Mutating a nanobody against an XRE family regulator

The target is an XRE family transcriptional regulator from Eubacterium.

Target sequence: MFYYNIKESGKRIKELRKAKGLTQEKLSEKIGISCQGLKMIECGINGARIDTFVYLAEVLDTTIDYLVLGRSCMVIDDE

Starting nanobody, numbered sequentially along the chain: QVQLVESGGGLVQPGRSLRLSCAASGYTIRYAILAWYRQAPGKQRELVASIGISGSATYADSVKGRFTISRDNGKNTVYLQMNSLKPEDTAVYYCNVIGTDYWGQGTQVTVSS

Structure prediction before any mutation:
């Protein structure tokens, strides 16, 4: 069962940020939040707002579904 | 059952090119973020390149300008074109679906004169 786990979501954000070669400073700048705010999200201390997830998905070239729920493409392919 | 199968490795002289392929089965790559990693003997595995769902590519500094990652969702395959190969590119190359335990068995690339 998928649910929003803020710690696991933060880990996915951090992993993708590193895979894109972005520092926390650079990513926070691109998505319009403070660097400290991004640190708290990645560490799983704070959840992210919906609009923050929209910007994250765009910059990280992924889906909100993956960032929030950890759900990637296994079920969707059969559509 | 999910399976990733790398191919295209080999022994080549410096300055030559290789194209690696990673074919997925039991899993669609369409909405997945894909990466190539490499691991030389006695070293930690390192990220070489990644590609997002719209095709946005990112590269390690050591391979920028020489390597190109691409994806073909219709063939459920991700590629790594490696040009101007150097001895320091020698490693086992693995493909991975980022955020998952899905890894291939690896393909050996050896660059030596």
């Amino acid at each position: 069962m998928f649910y929003y786990n803020i710690k696991e979501s933060g880990k996915r954000i951090k992993e993708l940020r590193k895979a894109k070669g972005l520092t926390q400073e650079k990513l926070s700048e691109k998505i319009g939040i403070s660097c400290q705010g991004l640190k708290m999200i990645e560490c799983g201390i704070n959840g992210a707002r919906i609009d923050t997830f929209v910007y994250l998905a765009e910059v990280l070239d992924t889906t909100i579904d993956y960032l929030v729920l950890g759900r990637s493409c296994m079920v969707i392919d059969d559509e | 059952q999910v399976q990733l199968v790398e191919s295209g490795g080999g022994l080549v002289q410096p300055g030559r090119s290789l194209r690696l392929s990673c074919a997925a089965s039991g899993y669609t790559i369409r909405y997945a973020i894909l990466a190539w990693y490499r691991q030389a003997p006695g070293k930690q595995r390192e990220l070489v390149a990644s590609i997002g769902i719209s095709g946005s590519a990112t590269y390690a500094d050591s391979v920028k300008g020489r390597f190109t990652i691409s994806r073909d969702n219709g063939k459920n395959t991700v590629y790594l074109q490696m040009n101007s190969l150097k001895p320091e590119d020698t490693a086992v190359y693995y493909c991975n679906v980022i955020g998952t335990d899905y890894w291939g068995q690896g393909t050996q690339v050896t660059v030596s004169s």

All structures and outcomes here are computed, with each verdict resting on a predicted interface score rather than an experiment.

1. Ser54Trp/Gly99Ala is inferior to the starting design by the score. The binder's Ser54, in CDR2, hydrogen-bonds to target Asp61, while Gly99, in CDR3, grazes target Glu15 and Tyr66. The variant cannot be placed reliably on the target. Losing the serine hydroxyl may matter, but the two mutations cannot be judged separately.

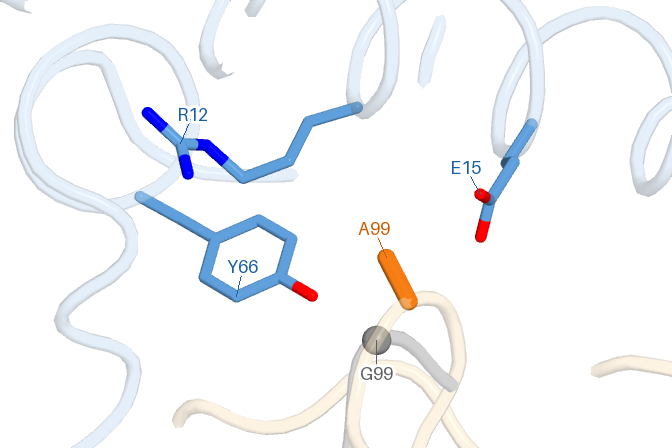
Gly99Ala near target Arg12, Glu15 and Tyr66, with the old residue gray, the new one orange and the target's residues blue. In every panel, a dashed line is a polar contact in that particular model; the discussion ignores those that don't recur across predictions.

2. Tyr31Phe/Gly52Ser also scores as inferior. Binder Tyr31 has no stable contact to lose, and Gly52 only brushes target Asp61. The variant's pose is uncertain, so crowding from a side chain at 52 is only a possibility.

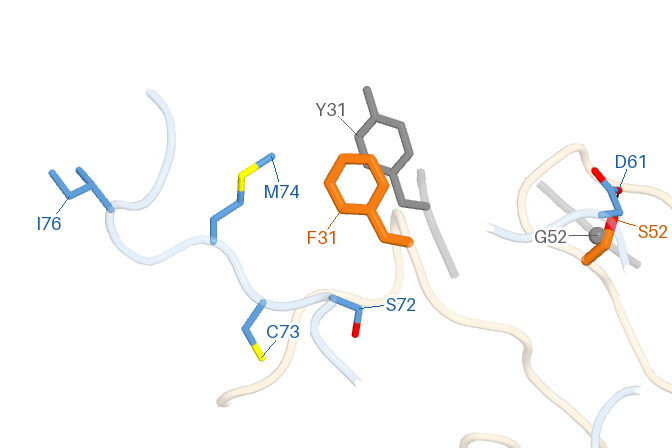
Tyr31Phe/Gly52Ser with target Asp61, Ser72, Cys73, Met74 and Ile76.

3. Thr28Ser/Ser54Lys is about level with the start by the score and is not kept. In CDR1, residue 28 shifts its faint contact from target Cys73 and Met74 to Val75. Lys54 retains the backbone hydrogen bond to target Asp61 and trades the side-chain bond for a salt bridge with target Glu58, plausibly an even exchange.

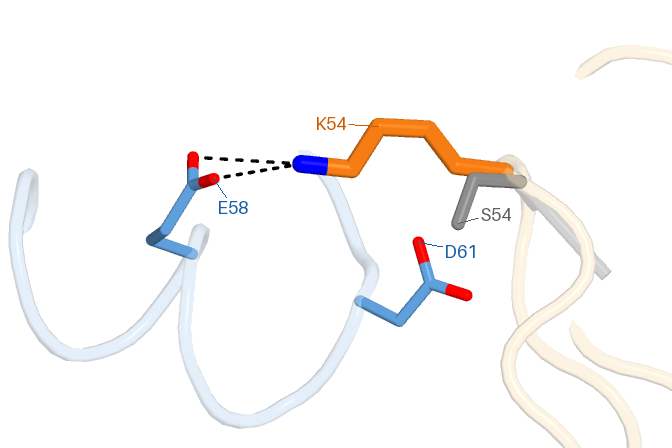
Ser54Lys with target Glu58 and Asp61.

4. By the score, Ala32Tyr/Ser50Gly is inferior. Binder Ala32 makes no lasting contact, whereas Ser50 hydrogen-bonds to the backbone of target Ala19. Glycine has no hydroxyl to offer there, but without a dependable model of the variant, either mutation could be responsible.

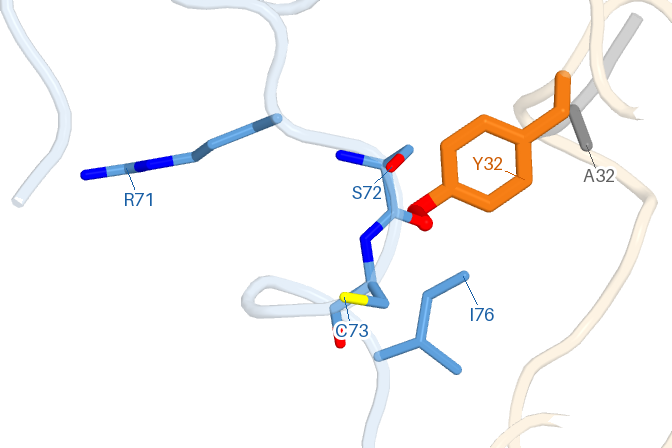
Ala32Tyr beside target Arg71, Ser72, Cys73 and Ile76.

5. Ser56Lys/Ile98Glu gives an inferior score. Binder Ser56 hydrogen-bonds to target Lys20 and Asp61, and Ile98 rests against target Glu15. No trustworthy pose emerges. Repulsion is a reasonable guess, since the mutations would put lysine beside lysine and glutamate beside glutamate.

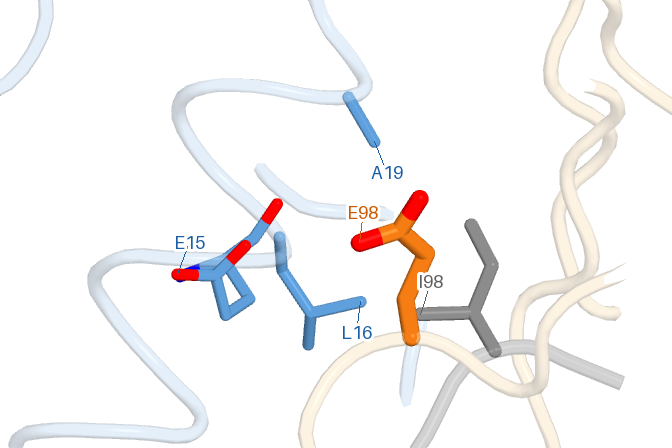
Ile98Glu near target Glu15, Leu16 and Ala19.

6. The score rates Gly55Arg/Tyr102Leu inferior. Binder Gly55 lightly touches target Asp61, Tyr102 has no consistent partner, and the variant's placement is unresolved. These contacts do not explain the loss.

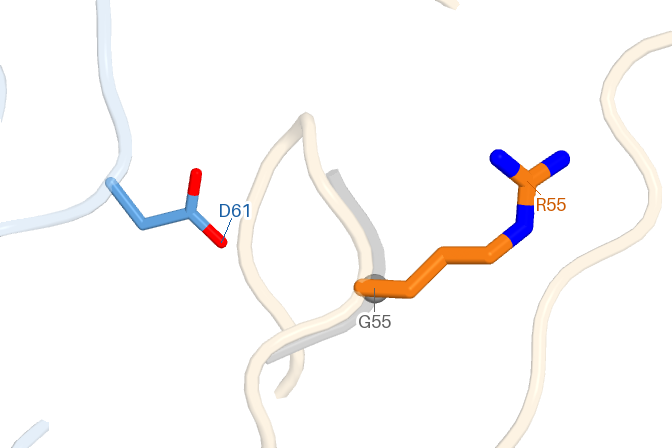
Gly55Arg with target Asp61.

7. Ala32His/Ile53Pro is inferior by the score. Unlike Ala32, binder Ile53 is closely engaged, lying against target Asp61 and Thr62 and making main-chain hydrogen bonds to Asp61. Proline lacks an amide hydrogen and restricts the backbone, so it could disrupt those bonds, though there is no reliable pose to confirm this.

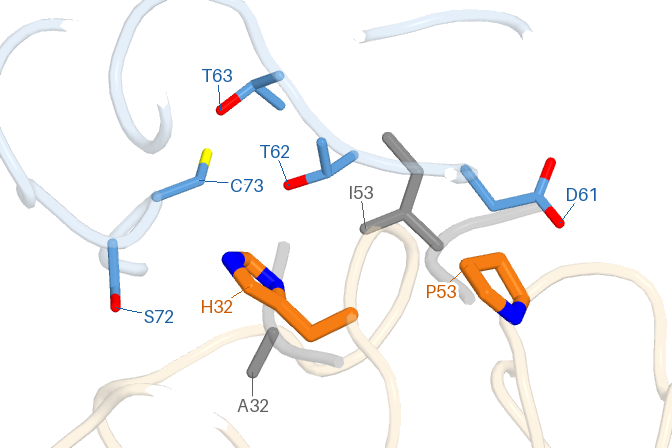
Ala32His/Ile53Pro with target Asp61, Thr62, Thr63, Ser72 and Cys73.

8. With Thr28Val/Gly52Tyr, the score is again inferior. Both original residues make only glancing contacts, Thr28 with target Cys73 and Met74, and Gly52 with target Asp61. The variant finds no convincing placement. Two losses involving position 52 suggest that glycine suits it, although each includes another mutation.

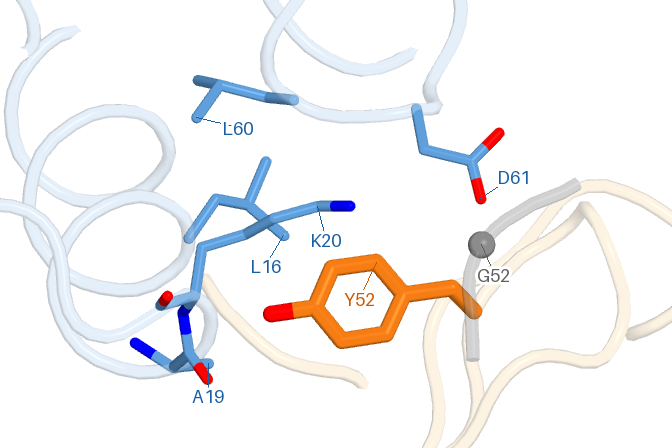
Gly52Tyr among target Leu16, Ala19, Lys20, Leu60 and Asp61.

9. Ile53Phe/Gly99Pro scores as inferior to the start, which remains the best design so far. The new contacts cannot be modelled with confidence. A ring may fit poorly where binder Ile53 meets target Asp61 and Thr62, or proline may distort CDR3 near target Glu15 and Tyr66.

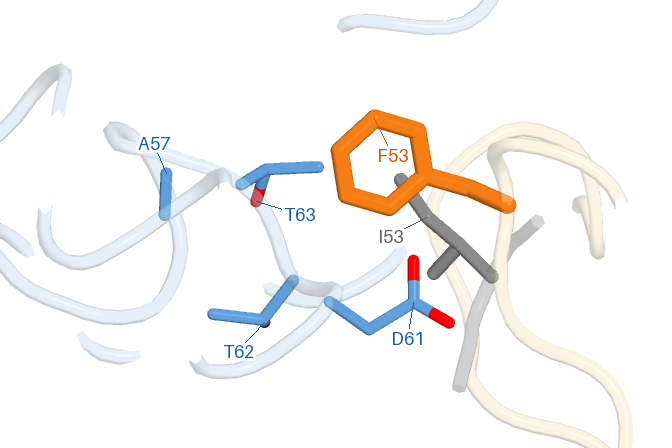
Ile53Phe with target Ala57, Asp61, Thr62 and Thr63.

10. Ile33Val/Thr100Ser is far superior by the score and becomes the best design so far. In CDR1, Val33 preserves isoleucine's packing against target Leu16 and Thr62, while Ser100 brushes target Tyr66, where threonine had no stable contact. Elsewhere, binder Tyr31 now meets target Thr63, and Ile98 gains packing with target Ala19 and a backbone hydrogen bond to target Tyr66. Each mutation removes one carbon, which may let the loops settle closer, but neither can be credited alone.

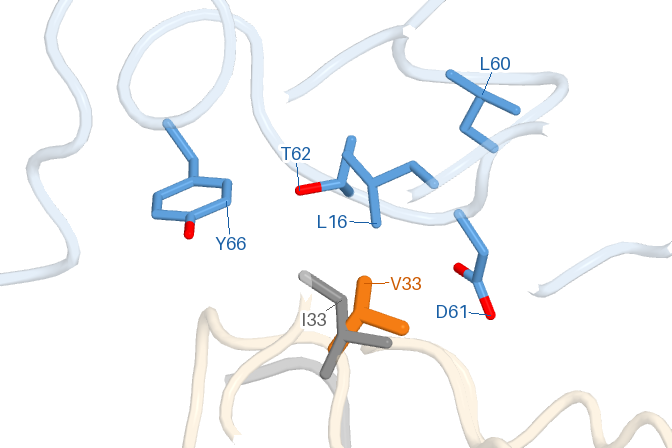
Ile33Val among target Leu16, Leu60, Asp61, Thr62 and Tyr66.

11. Added to this design, Ile53Tyr/Ser54Lys is far inferior by the score. Both replaced residues hydrogen-bond to target Asp61, and the variant has no dependable pose. Because Ser54Lys is tolerated in step 3, suspicion falls on the ring at 53, echoing step 9.

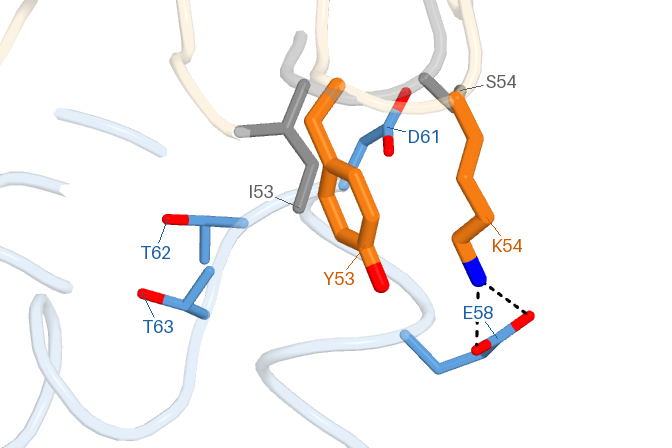
Ile53Tyr/Ser54Lys with target Glu58, Asp61, Thr62 and Thr63.

12. Gly52Gln/Ser54Asn/Gly55Asn yields a far inferior score. All three positions lie in the CDR2 turn around target Asp61, and the altered binder cannot be placed reliably. Replacing two flexible glycines and a hydrogen-bonding serine with larger amides may spoil the turn's shape.

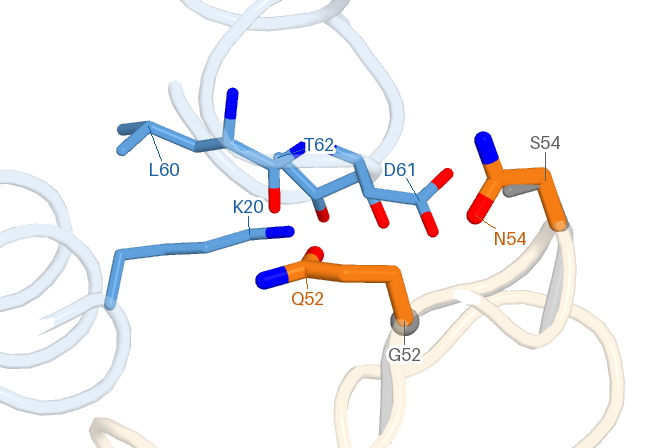
Gly52Gln/Ser54Asn, with the variant overlaid on the earlier design's pose, near target Lys20, Leu60, Asp61 and Thr62.

13. Thr28His/Ile53Lys/Ile98Asn is inferior by the score. His28 maintains contact with target Cys73, and Lys53 keeps the backbone bonds to target Asp61 while also reaching Thr63. Asn98 lies against target Leu16 and Tyr66 but gives up packing with Glu15 and Ala19 and the backbone bond to Tyr66, suggesting that this patch prefers a nonpolar partner. Binder Tyr27 and Ser56 also lose hydrogen bonds to target Ser72 and Lys20, respectively, and Val33 loses its packing with target Thr62.

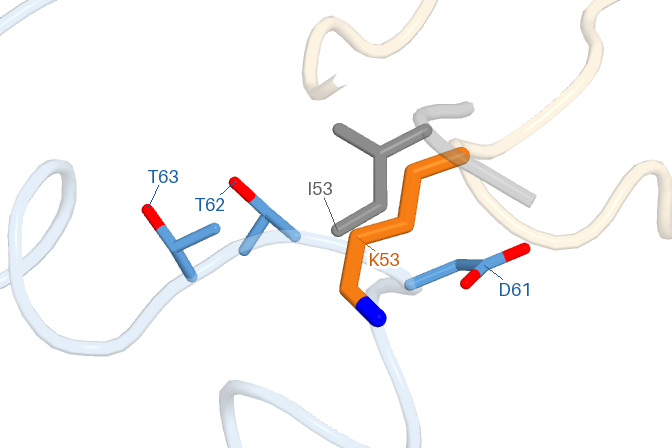
Ile53Lys beside target Asp61, Thr62 and Thr63.

14. The score finds Gly26Leu/Tyr31Trp/Ile53Met inferior. Leu26 reaches target Ile76, where glycine only grazed Met74, and Trp31 keeps tyrosine's contact with target Thr63. Met53 adds that same threonine to isoleucine's partners. However, binder Ser56 loses its hydrogen bonds to target Asp61, which may outweigh the extra packing.

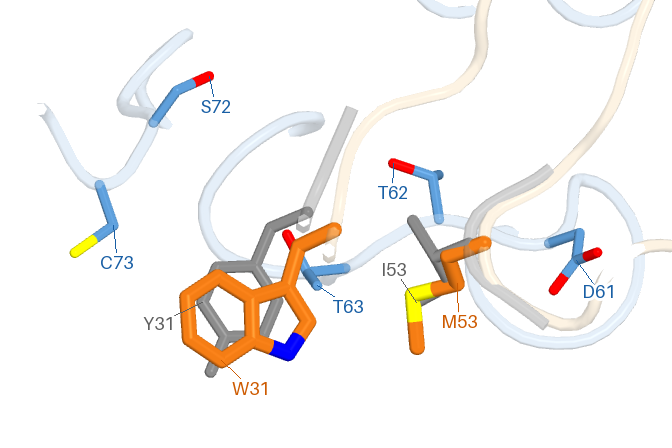
Tyr31Trp/Ile53Met with target Asp61, Thr62, Thr63, Ser72 and Cys73.

15. Gly52Phe/Gly99Asp/Ser100Arg comes out inferior by the score. Phe52 spreads over target Ala19, Lys20 and Asp61, so a ring can fit here. Asp99 still grazes target Tyr66, but Arg100 does not. The backbone of target Ala19 now bonds to binder Thr58 instead of Ser50, while binder Tyr31 and Val33 lose packing with target Thr63 and Thr62, respectively. The added bulk may displace neighboring contacts.

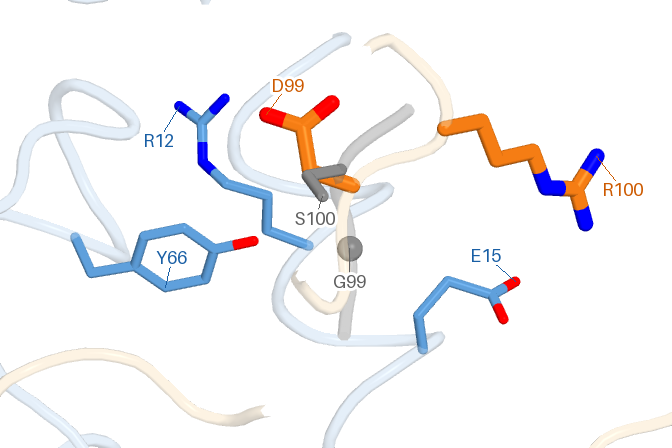
Gly99Asp/Ser100Arg near target Arg12, Glu15 and Tyr66.

16. Ala32Tyr/Ile98Val is superior by the score and is carried forward. Where alanine scarcely reached target Ser72, Tyr32 lies against both Ser72 and Tyr66. Val98 retains isoleucine's contacts. Binder Val97 gains packing with target Tyr66, and Asp101 a salt bridge with target Lys11, although binder Tyr27, Thr28 and Tyr31 lose interactions. Ala32Tyr also appears in step 4, so that loss may reflect Ser50Gly or the earlier background.

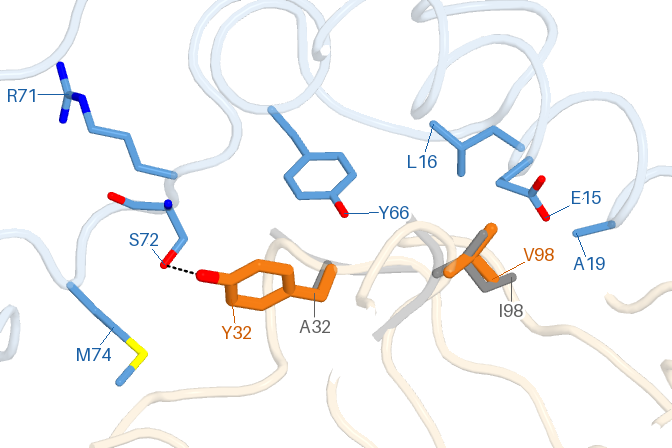
Ala32Tyr/Ile98Val with target Glu15, Leu16, Ala19, Tyr66, Arg71 and Ser72.

17. Thr28Glu/Tyr31His/Ala57Ile earns a superior score, making it the best design so far. Glu28 loses threonine's faint touch on target Met74, His31 grazes target Thr63 as tyrosine did, and position 57 still has no steady partner. Binder Ser56 recovers a backbone hydrogen bond to target Asp61. The mutated residues' own contacts do not explain the gain, which may be indirect.

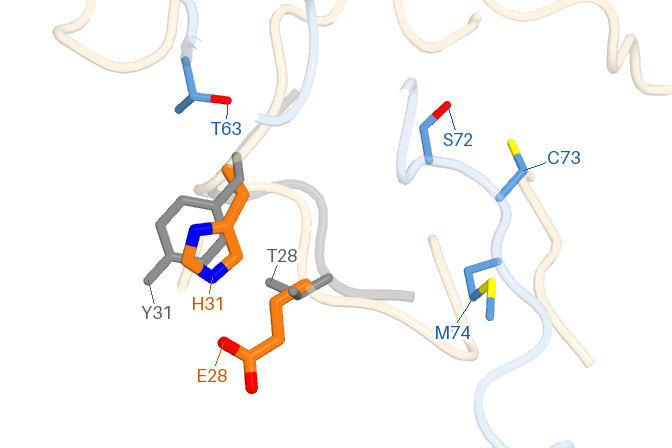
Thr28Glu/Tyr31His near target Thr63, Ser72, Cys73 and Met74.

18. Ile53Val/Ser54Lys leaves the score essentially unchanged and is not adopted. Val53 reproduces isoleucine's contacts with target Asp61 and Thr62, and Lys54 again swaps a side-chain bond to target Asp61 for a salt bridge with Glu58. Binder Gly55 gains a backbone bond to target Asp61, while Tyr102 loses packing with target Cys73. The changes appear to balance.

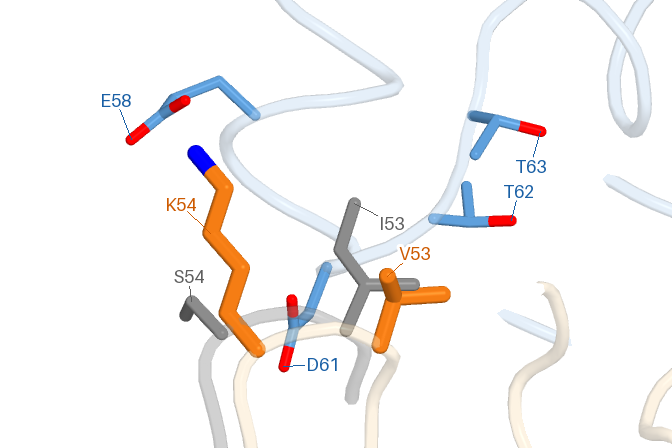
Ile53Val/Ser54Lys with target Glu58, Asp61, Thr62 and Thr63.

The best design overall comes from step 17 and carries Thr28Glu/Tyr31His/Ala32Tyr/Ile33Val/Ala57Ile/Ile98Val/Thr100Ser. It is far superior to the start by the score, and its interface is predicted with confidence.

Final sequence: QVQLVESGGGLVQPGRSLRLSCAASGYEIRHYVLAWYRQAPGKQRELVASIGISGSITYADSVKGRFTISRDNGKNTVYLQMNSLKPEDTAVYYCNVVGSDYWGQGTQVTVSS

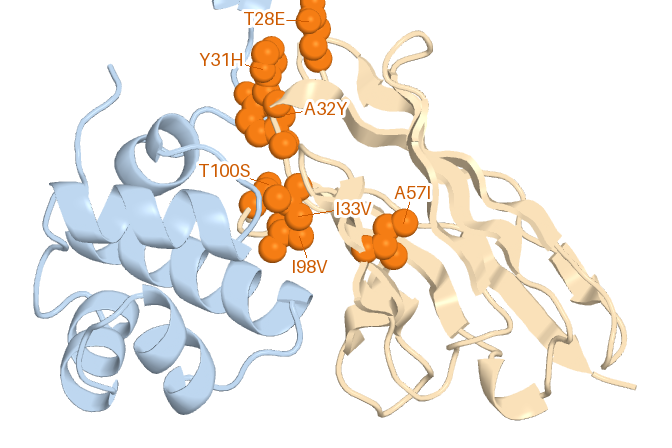
The final complex, with the target pale blue, the binder pale orange and side chains that differ from the start as orange spheres.

The predictions favor a binder whose CDR2 surrounds target Asp61 with hydrogen bonds from positions 53, 54 and 56. They prefer isoleucine or valine at 53, accept serine or lysine at 54, and retain glycine at 52 and 55. Serines at 50 and 56 supply hydrogen bonds to target Ala19 and Lys20, respectively, with framework Leu47 and CDR2 Thr58 packed alongside.

Against the target helix bearing Glu15, Leu16 and Ala19, the favored design places compact nonpolar valines at 33 and 98. Its Tyr32 and Val97 cover target Tyr66 and Ser72, with Tyr32 also bonding to the backbone of target Arg71. Binder Val2 and Tyr102 meet target Cys73, and Asp101 pairs with target Lys11 despite the like charge of target Glu8 nearby.

The predictions disfavor variants with aromatic, long or proline residues at 53, replacements for the CDR2 glycines or for Gly99, and polar or charged residues at 98. Since every step combines mutations, these preferences are inferences about single positions, and any gain in affinity remains a prediction.